# Mutating a minibinder against a universal stress protein

The target was a nucleotide-binding universal stress protein of the UspA family, from Cohaesibacter.

Target sequence: MVNKILVAIDIEHRDSAVRALKQAKLLAEACDAEIHVCFVLAYGFYDYVKPFLVEEVLKDTIANVKVELVGVIRQAGLSDEFVSRHVLKGGVHQQILLLAEKLKPAYIVLNGHSPDATSGVTGPVTAHIARLAPCNLLIVK

Starting binder: MKIIKLYPSLEEAKDEDGNEIEAMVIRNKDGKIVKIITPGNPFFKALKKYYKELKKKGKEFVIYAIN

Co-folded model of the target and the binder:
Amino acid sequence: MVNKILVAIDIEHRDSAVRALKQAKLLAEACDAEIHVCFVLAYGFYDYVKPFLVEEVLKDTIANVKVELVGVIRQAGLSDEFVSRHVLKGGVHQQILLLAEKLKPAYIVLNGHSPDATSGVTGPVTAHIARLAPCNLLIVK
Amino acid sequence: MKIIKLYPSLEEAKDEDGNEIEAMVIRNKDGKIVKIITPGNPFFKALKKYYKELKKKGKEFVIYAIN
């Protein structure tokens, strides 16, 4: 089995995302692991409200996210050619856990946030993943 | 399962540091704000683009959501 590191990032908080990827790079080198990066495109209304967006809005948004992911990966000093990218849609912790069940990574890497109350992967998302994760969890502060 | 209508509008807002920014303010049918989408949000650019396109055509921007 090839070791895998799953890094869940928030592109809205680029510096935090870059820090998490830099730590994942070190961990992957130590574990001889493949890096998988994911971003969950949430509608911002929470998991229980799913808007029917105009198809072109969703398409353009996904295209923009993919470009942003490449930028974050390169800023972290990684070659985007050797990093698997996953743009997911839905609930943040649910989609991360679903992907982790599929990939069976050795670690899930999250950027943990201090009590900057309005942004990022928040305590509730981190708490859900910590409780339910099928593998080791690394929280990068 | 209930389908509801949401109404995006491009408006002025302030960021964490008090700087003036544009934001997409999303309201329900009663005019209550249900979400504010700021420029860092991945949906912002696409929503702004389609808001401006619809405004040029004199059309209302409506999003349908499942509640």
């Amino acid at each position: 089995m090839v070791n895998k590191i799953l890094v869940a990032i928030d592109i809205e908080h680029r510096d935090s995302a870059v820090r998490a990827l830099k730590q994942a790079k070190l961990l992957a080198e130590a574990c001889d692991a493949e890096i998988h990066v994911c971003f969950v495109l949430a509608y911002g209304f929470y998991d229980y409200v799913k808007p029917f967006l105009v198809e072109e809005v969703l398409k353009d948004t996904i295209a923009n996210v993919k470009v942003e992911l490449v930028g974050v990966i390169r800023q972290a000093g990684l070659s985007d050619e050797f990093v698997s990218r996953h743009v997911l849609k839905g609930g943040v912790h649910q989609q991360i856990l679903l992907l982790a069940e599929k990939l069976k990574p050795a670690y899930i890497v999250l950027n943990g946030h201090s009590p900057d109350a309005t942004s990022g992967v928040t305590g509730p998302v981190t708490a859900h993943i910590a409780r339910l994760a099928p593998c080791n969890l690394l929280i990068v502060k | 399962m209930k389908i509801i209508k949401l109404y995006p509008s491009l408006e002025e807002a302030k960021d964490e540091d008090g700087n003036e920014i544009e934001a997409m303010v999303i309201r329900n049918k009663d005019g209550k704000i249900v979400k504010i989408i700021t420029p860092g949000n991945p949906f912002f650019k696409a929503l702004k683009k389609y808001y401006k396109e619809l405004k040029k055509k004199g059309k209302e921007f409506v999003i349908y959501a499942i509640n």

All structures and binding effects described here were predicted by computation, not measured in a laboratory.

## The binder's loop, helix and neighbouring strands

The first candidate changed P to V at position 42, where the binder's loop rested on target F39 and L41. This was predicted to be strongly advantageous, and it became the template, the design on which further mutations were made. Valine kept F39, traded L41 for target I11, E12, T61 and V65, and formed a backbone hydrogen bond to E12. Proline lacks an amide hydrogen, so freeing the backbone may have helped alongside the broader packing.

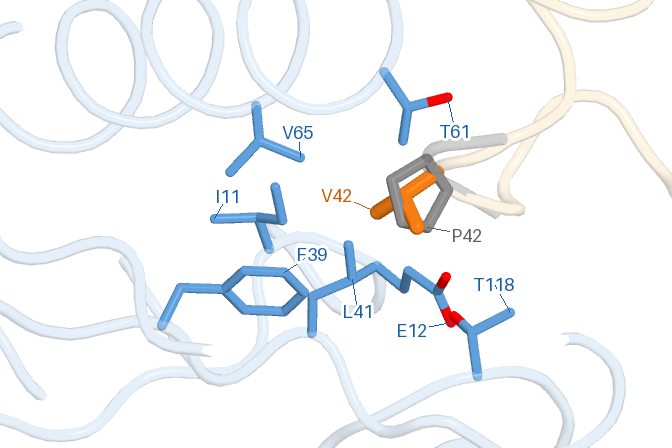
P to V at position 42, with the old side chain gray, the new one orange and target residues, including I11, E12 and F39, blue. The close-ups each come from a single predicted structure, whose polar contacts are dashed; the text goes by what most predictions agree on, which may be fewer bonds.

Next came P to M at position 8, a first-strand site without steady target contact, and Y to R at position 50, where the helix touched target V54 and V57. The pair was predicted to be advantageous and was carried forward. M8 reached target F52, while R50 kept V57 and formed a salt bridge with target E56. The binder also shifted, leaving target F45 for Y48. Both nonpolar packing and charge pairing could have contributed.

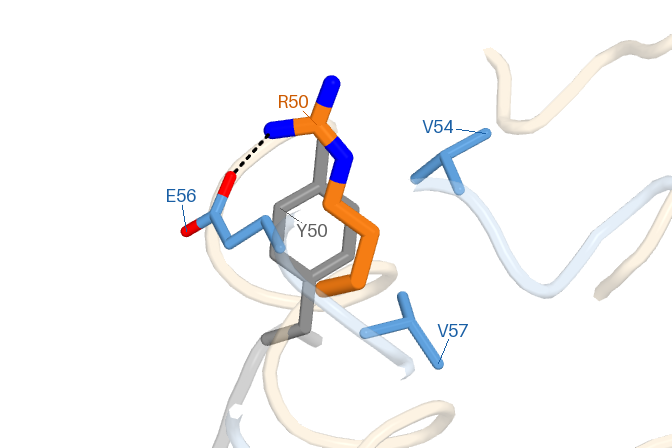
Y to R at position 50, beside target V54, E56 and V57.

The third candidate changed F to Y at positions 43 and 61. Binder F43, in the helix, lay against target L41, L53 and T61, and F61, in the fourth strand, against target F52. Predicted to be severely damaging, the pair was dropped. Binder Y43 kept its partners and hydrogen-bonded to the target's A42 backbone, but Y61 lost steady contact, and other binder contacts with Y48 and F52 disappeared. Hydroxyls may fit poorly in these largely nonpolar sites, though neither mutation was tested alone.

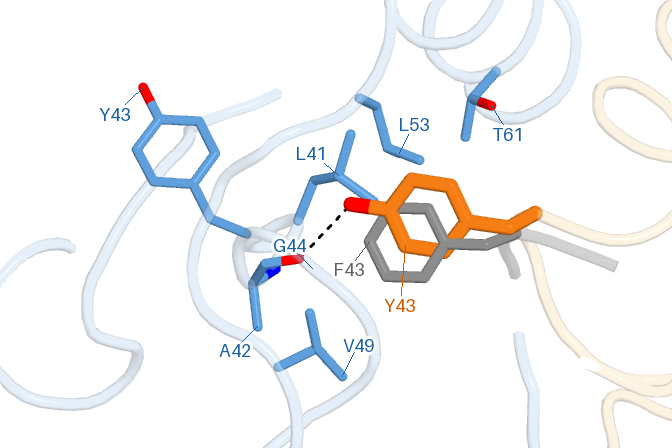
F to Y at position 43, among target residues including L41, A42, L53 and T61.

G to K at position 40, in the loop grazing target E12, was paired with I to G at position 63, where the fourth strand met target P51 and F52. This candidate was predicted to be advantageous and became the template. K40 still only grazed E12, and G63 scarcely reached its old partners. Binder V42 picked up target T61, while binder A65 lost P51. These contacts do not readily explain the gain.

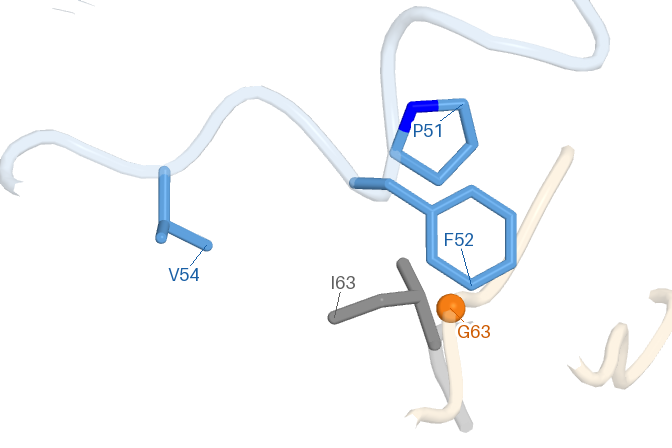
I to G at position 63, near target P51, F52 and V54.

## The strands facing target Y48, V49 and F52

In the binder's second strand, I to V at position 26 shortened a side chain touching target Y48, V49 and F52. The mutation was predicted to be tolerated, with no real gain, so the template stayed. Valine reached only F52, suggesting that the other two contacts were dispensable at this position.

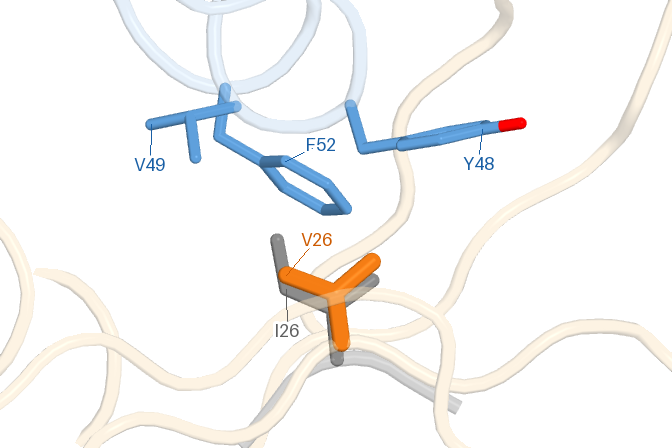
I to V at position 26, with target Y48, V49 and F52.

Another candidate combined V to M at position 34, on the third strand against target Y48, with F to W at position 61, against target F52. The prediction was neutral, and neither was kept. M34 stayed on Y48, and W61 added target V57, but binder L47 lost F52, perhaps offsetting the addition.

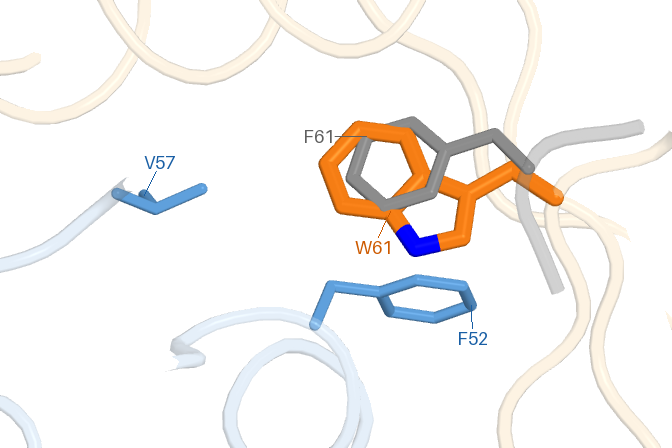
F to W at position 61, beside target F52 and V57.

V to M at position 34, beside target Y48, was then joined by E to K at position 53, a helix site near the like-charged target E56. Together they were predicted to be tolerated, leaving the template unchanged. M34 kept Y48, and K53 turned the apparent repulsion into a salt bridge. That may have added little because binder R50 already paired with E56.

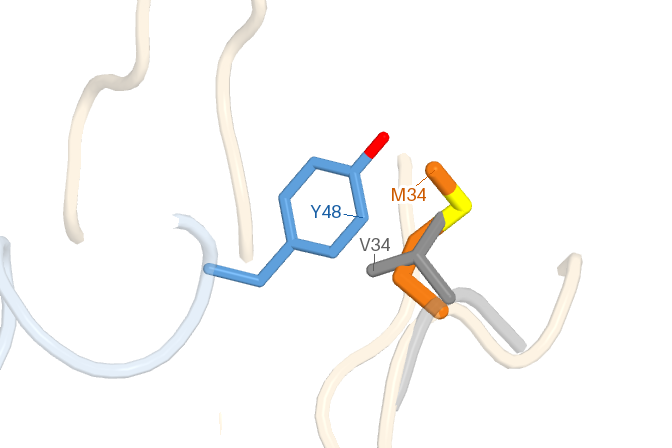
V to M at position 34, against target Y48.

K to F at position 35 replaced a third-strand lysine lying on target V49. Its predicted effect was negligible, and it was not adopted. The ring kept V49 and added target Y46, so extra packing here seemed to be worth little.

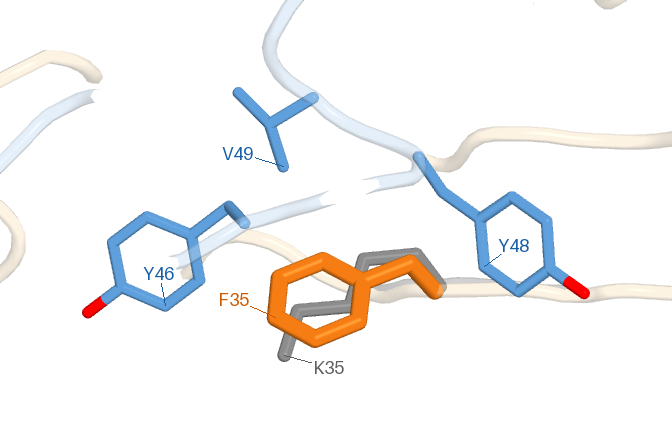
K to F at position 35, with target Y46, Y48 and V49.

## The helix face and its flanks

A to L at position 46 enlarged a helix residue nestled against target V57, D60 and T61. This was predicted to be highly damaging, and alanine stayed. Leucine lost V57, and the salt bridge from binder K49 to D60 broke. The larger side chain probably kept the two helices from sitting closely together.

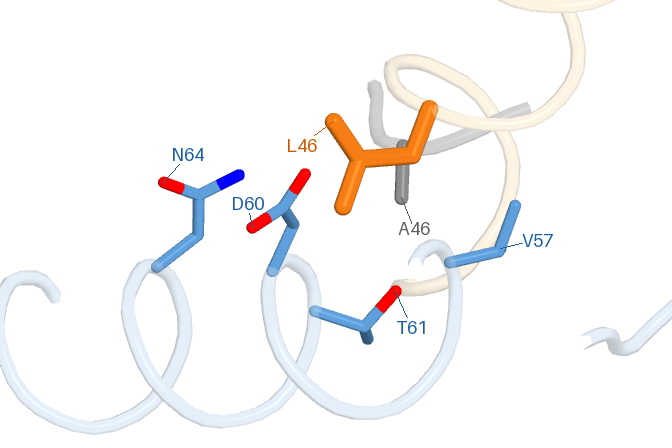
A to L at position 46, facing target V57, D60, T61 and N64.

Tried alone, V to M at position 34, on target Y48, was predicted to be tolerated but did not displace the template. Methionine touched the same tyrosine, suggesting that valine already had enough reach.

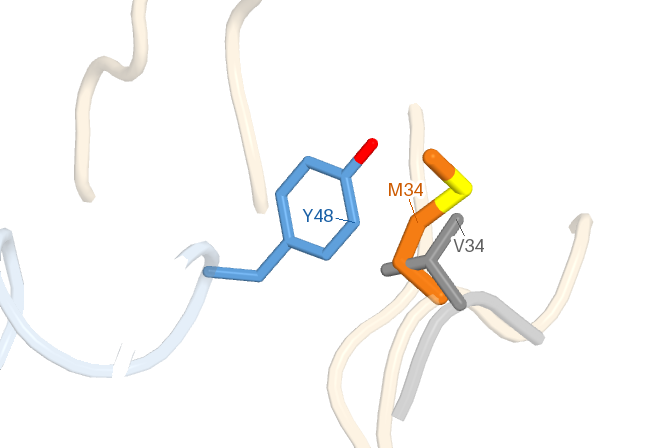
V to M at position 34, beside target Y48.

F to W at position 61, on target F52, was also isolated. It was predicted to be neutral and was set aside. Tryptophan again added target V57 while binder L47 lost F52, apparently an even exchange.

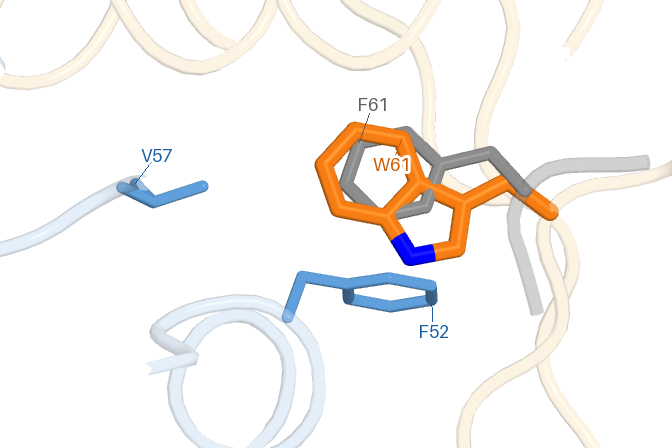
F to W at position 61, with target F52 and V57.

The next candidate changed V to Y at position 42, which touched target I11, E12, F39 and T61, and F to H at position 43, which touched target L41, Y43, L53 and T61. The combination was predicted to be damaging and was discarded. Binder Y42 lost I11 but gained packing and a hydrogen bond to the target's A42 backbone. H43 hydrogen-bonded to T61 and reached target Y46, but lost target L41 and Y43. The new bonds may not have repaid a poorer nonpolar fit, though either mutation could be responsible.

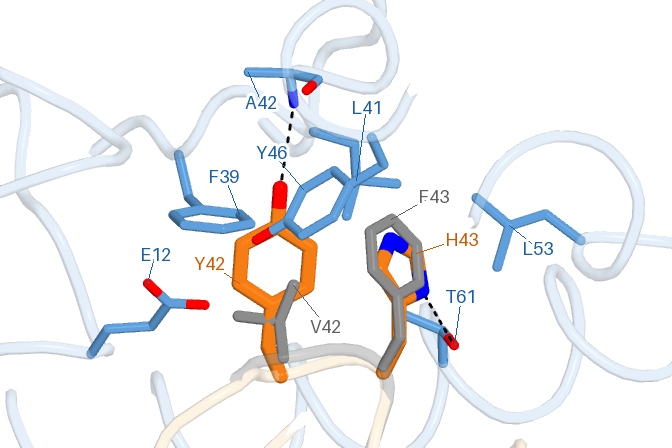
V to Y at position 42 and F to H at position 43, with target residues including E12, L41, A42 and T61.

## The sheet around target P51 and F52

In the first strand, Y to P at position 7 accompanied M to P at position 8. Y7 had only brushed target F52, whereas M8 lay against it. The prediction was strongly damaging, so the template stood. P8 still touched F52, P7 had no steady contact, and binder K35 moved from target V49 to Y48. These modest changes explain little; more likely, consecutive prolines disturbed the strand's shape and hydrogen bonding.

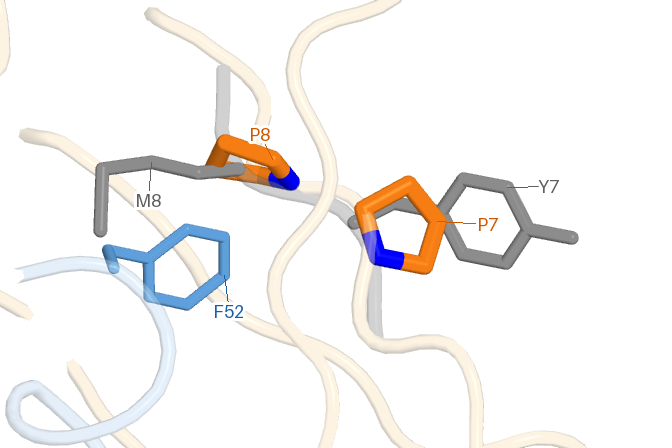
Y to P at position 7 and M to P at position 8, near target F52.

V to M at position 34, on target Y48, returned with I to L at position 66, a fourth-strand site lacking steady target contact. The pair was predicted to be tolerated, without benefit, and was not retained. M34 kept Y48 and L66 remained disengaged, consistent with a little-altered interface.

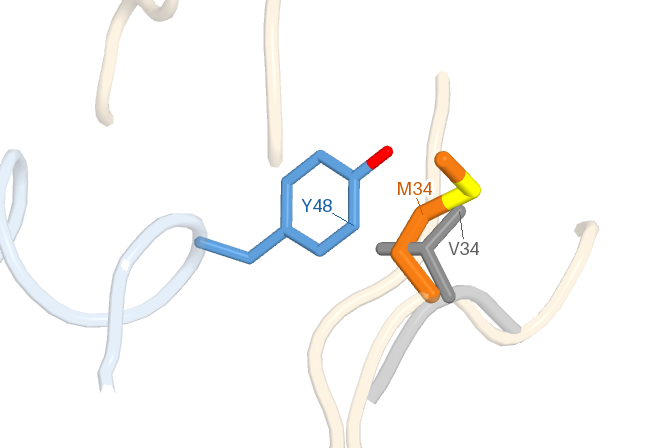
V to M at position 34, next to target Y48.

F to W at position 61, on target F52, was combined with Y to E at position 64, where the fourth strand skimmed target P51. Little change was predicted, and the template remained. W61 added target V57 as binder L47 again lost F52, while E64 stayed peripheral, probably too remote for its charge to matter.

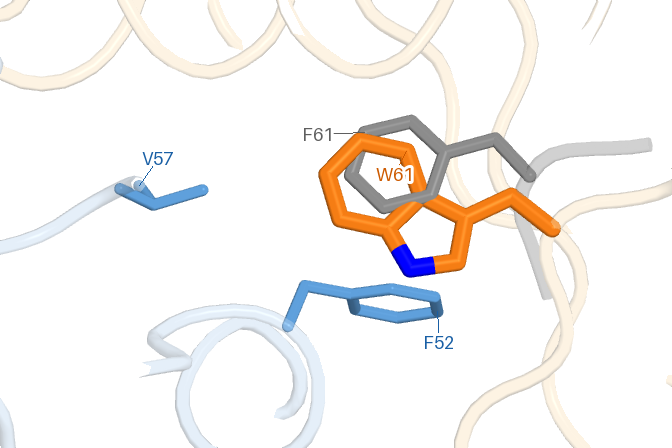
F to W at position 61, near target F52 and V57.

By itself, Y to E at position 64, at the fringe of target P51, was predicted to be tolerated, with no advantage, and was left out. Glutamate made equally slight contact, suggesting that the interface asked little of this side chain.

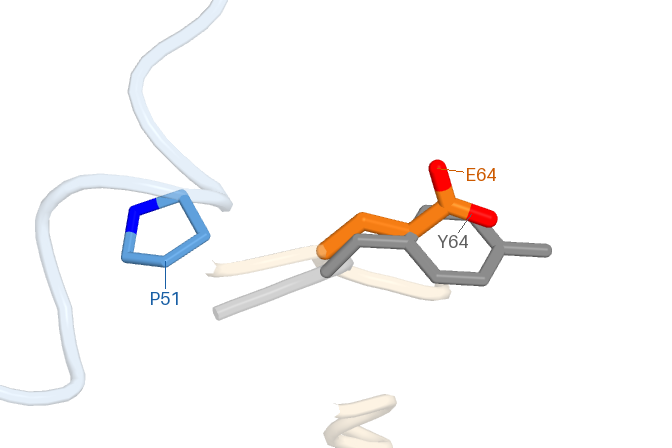
Y to E at position 64, beside target P51.

## The whole interface

The best design was the fourth candidate, carrying M8, K40, V42, R50 and G63. Together these mutations were predicted to be strongly advantageous over the start, and the interface was modelled with confidence.

Final binder: MKIIKLYMSLEEAKDEDGNEIEAMVIRNKDGKIVKIITPKNVFFKALKKRYKELKKKGKEFVGYAIN

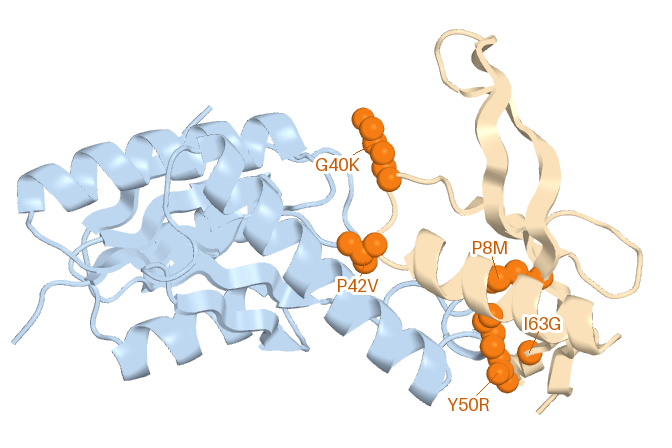
The final complex, with the target pale blue, the binder pale orange and side chains that differ from the start as orange spheres.

The predictions favored valine at binder position 42, packed against target I11, E12, F39 and T61 with a backbone hydrogen bond to E12. This was the only gain traced to a single mutation. Along the binder's helix, they favored a nonpolar ring at 43, a small side chain at 46, and positive residues at 49 and 50 opposite target D60 and E56, although only position 46 was tested alone.

Target Y48, V49 and F52 were covered by mostly nonpolar side chains at binder positions 6, 8, 26, 34, 35, 37, 47 and 61. Extra bulk at 34, 35 or 61 brought no predicted benefit, nor did another salt bridge from 53. The predictions argued against leucine at 46 and against three pairings: tyrosines at 43 and 61, tyrosine at 42 with histidine at 43, and prolines at 7 and 8.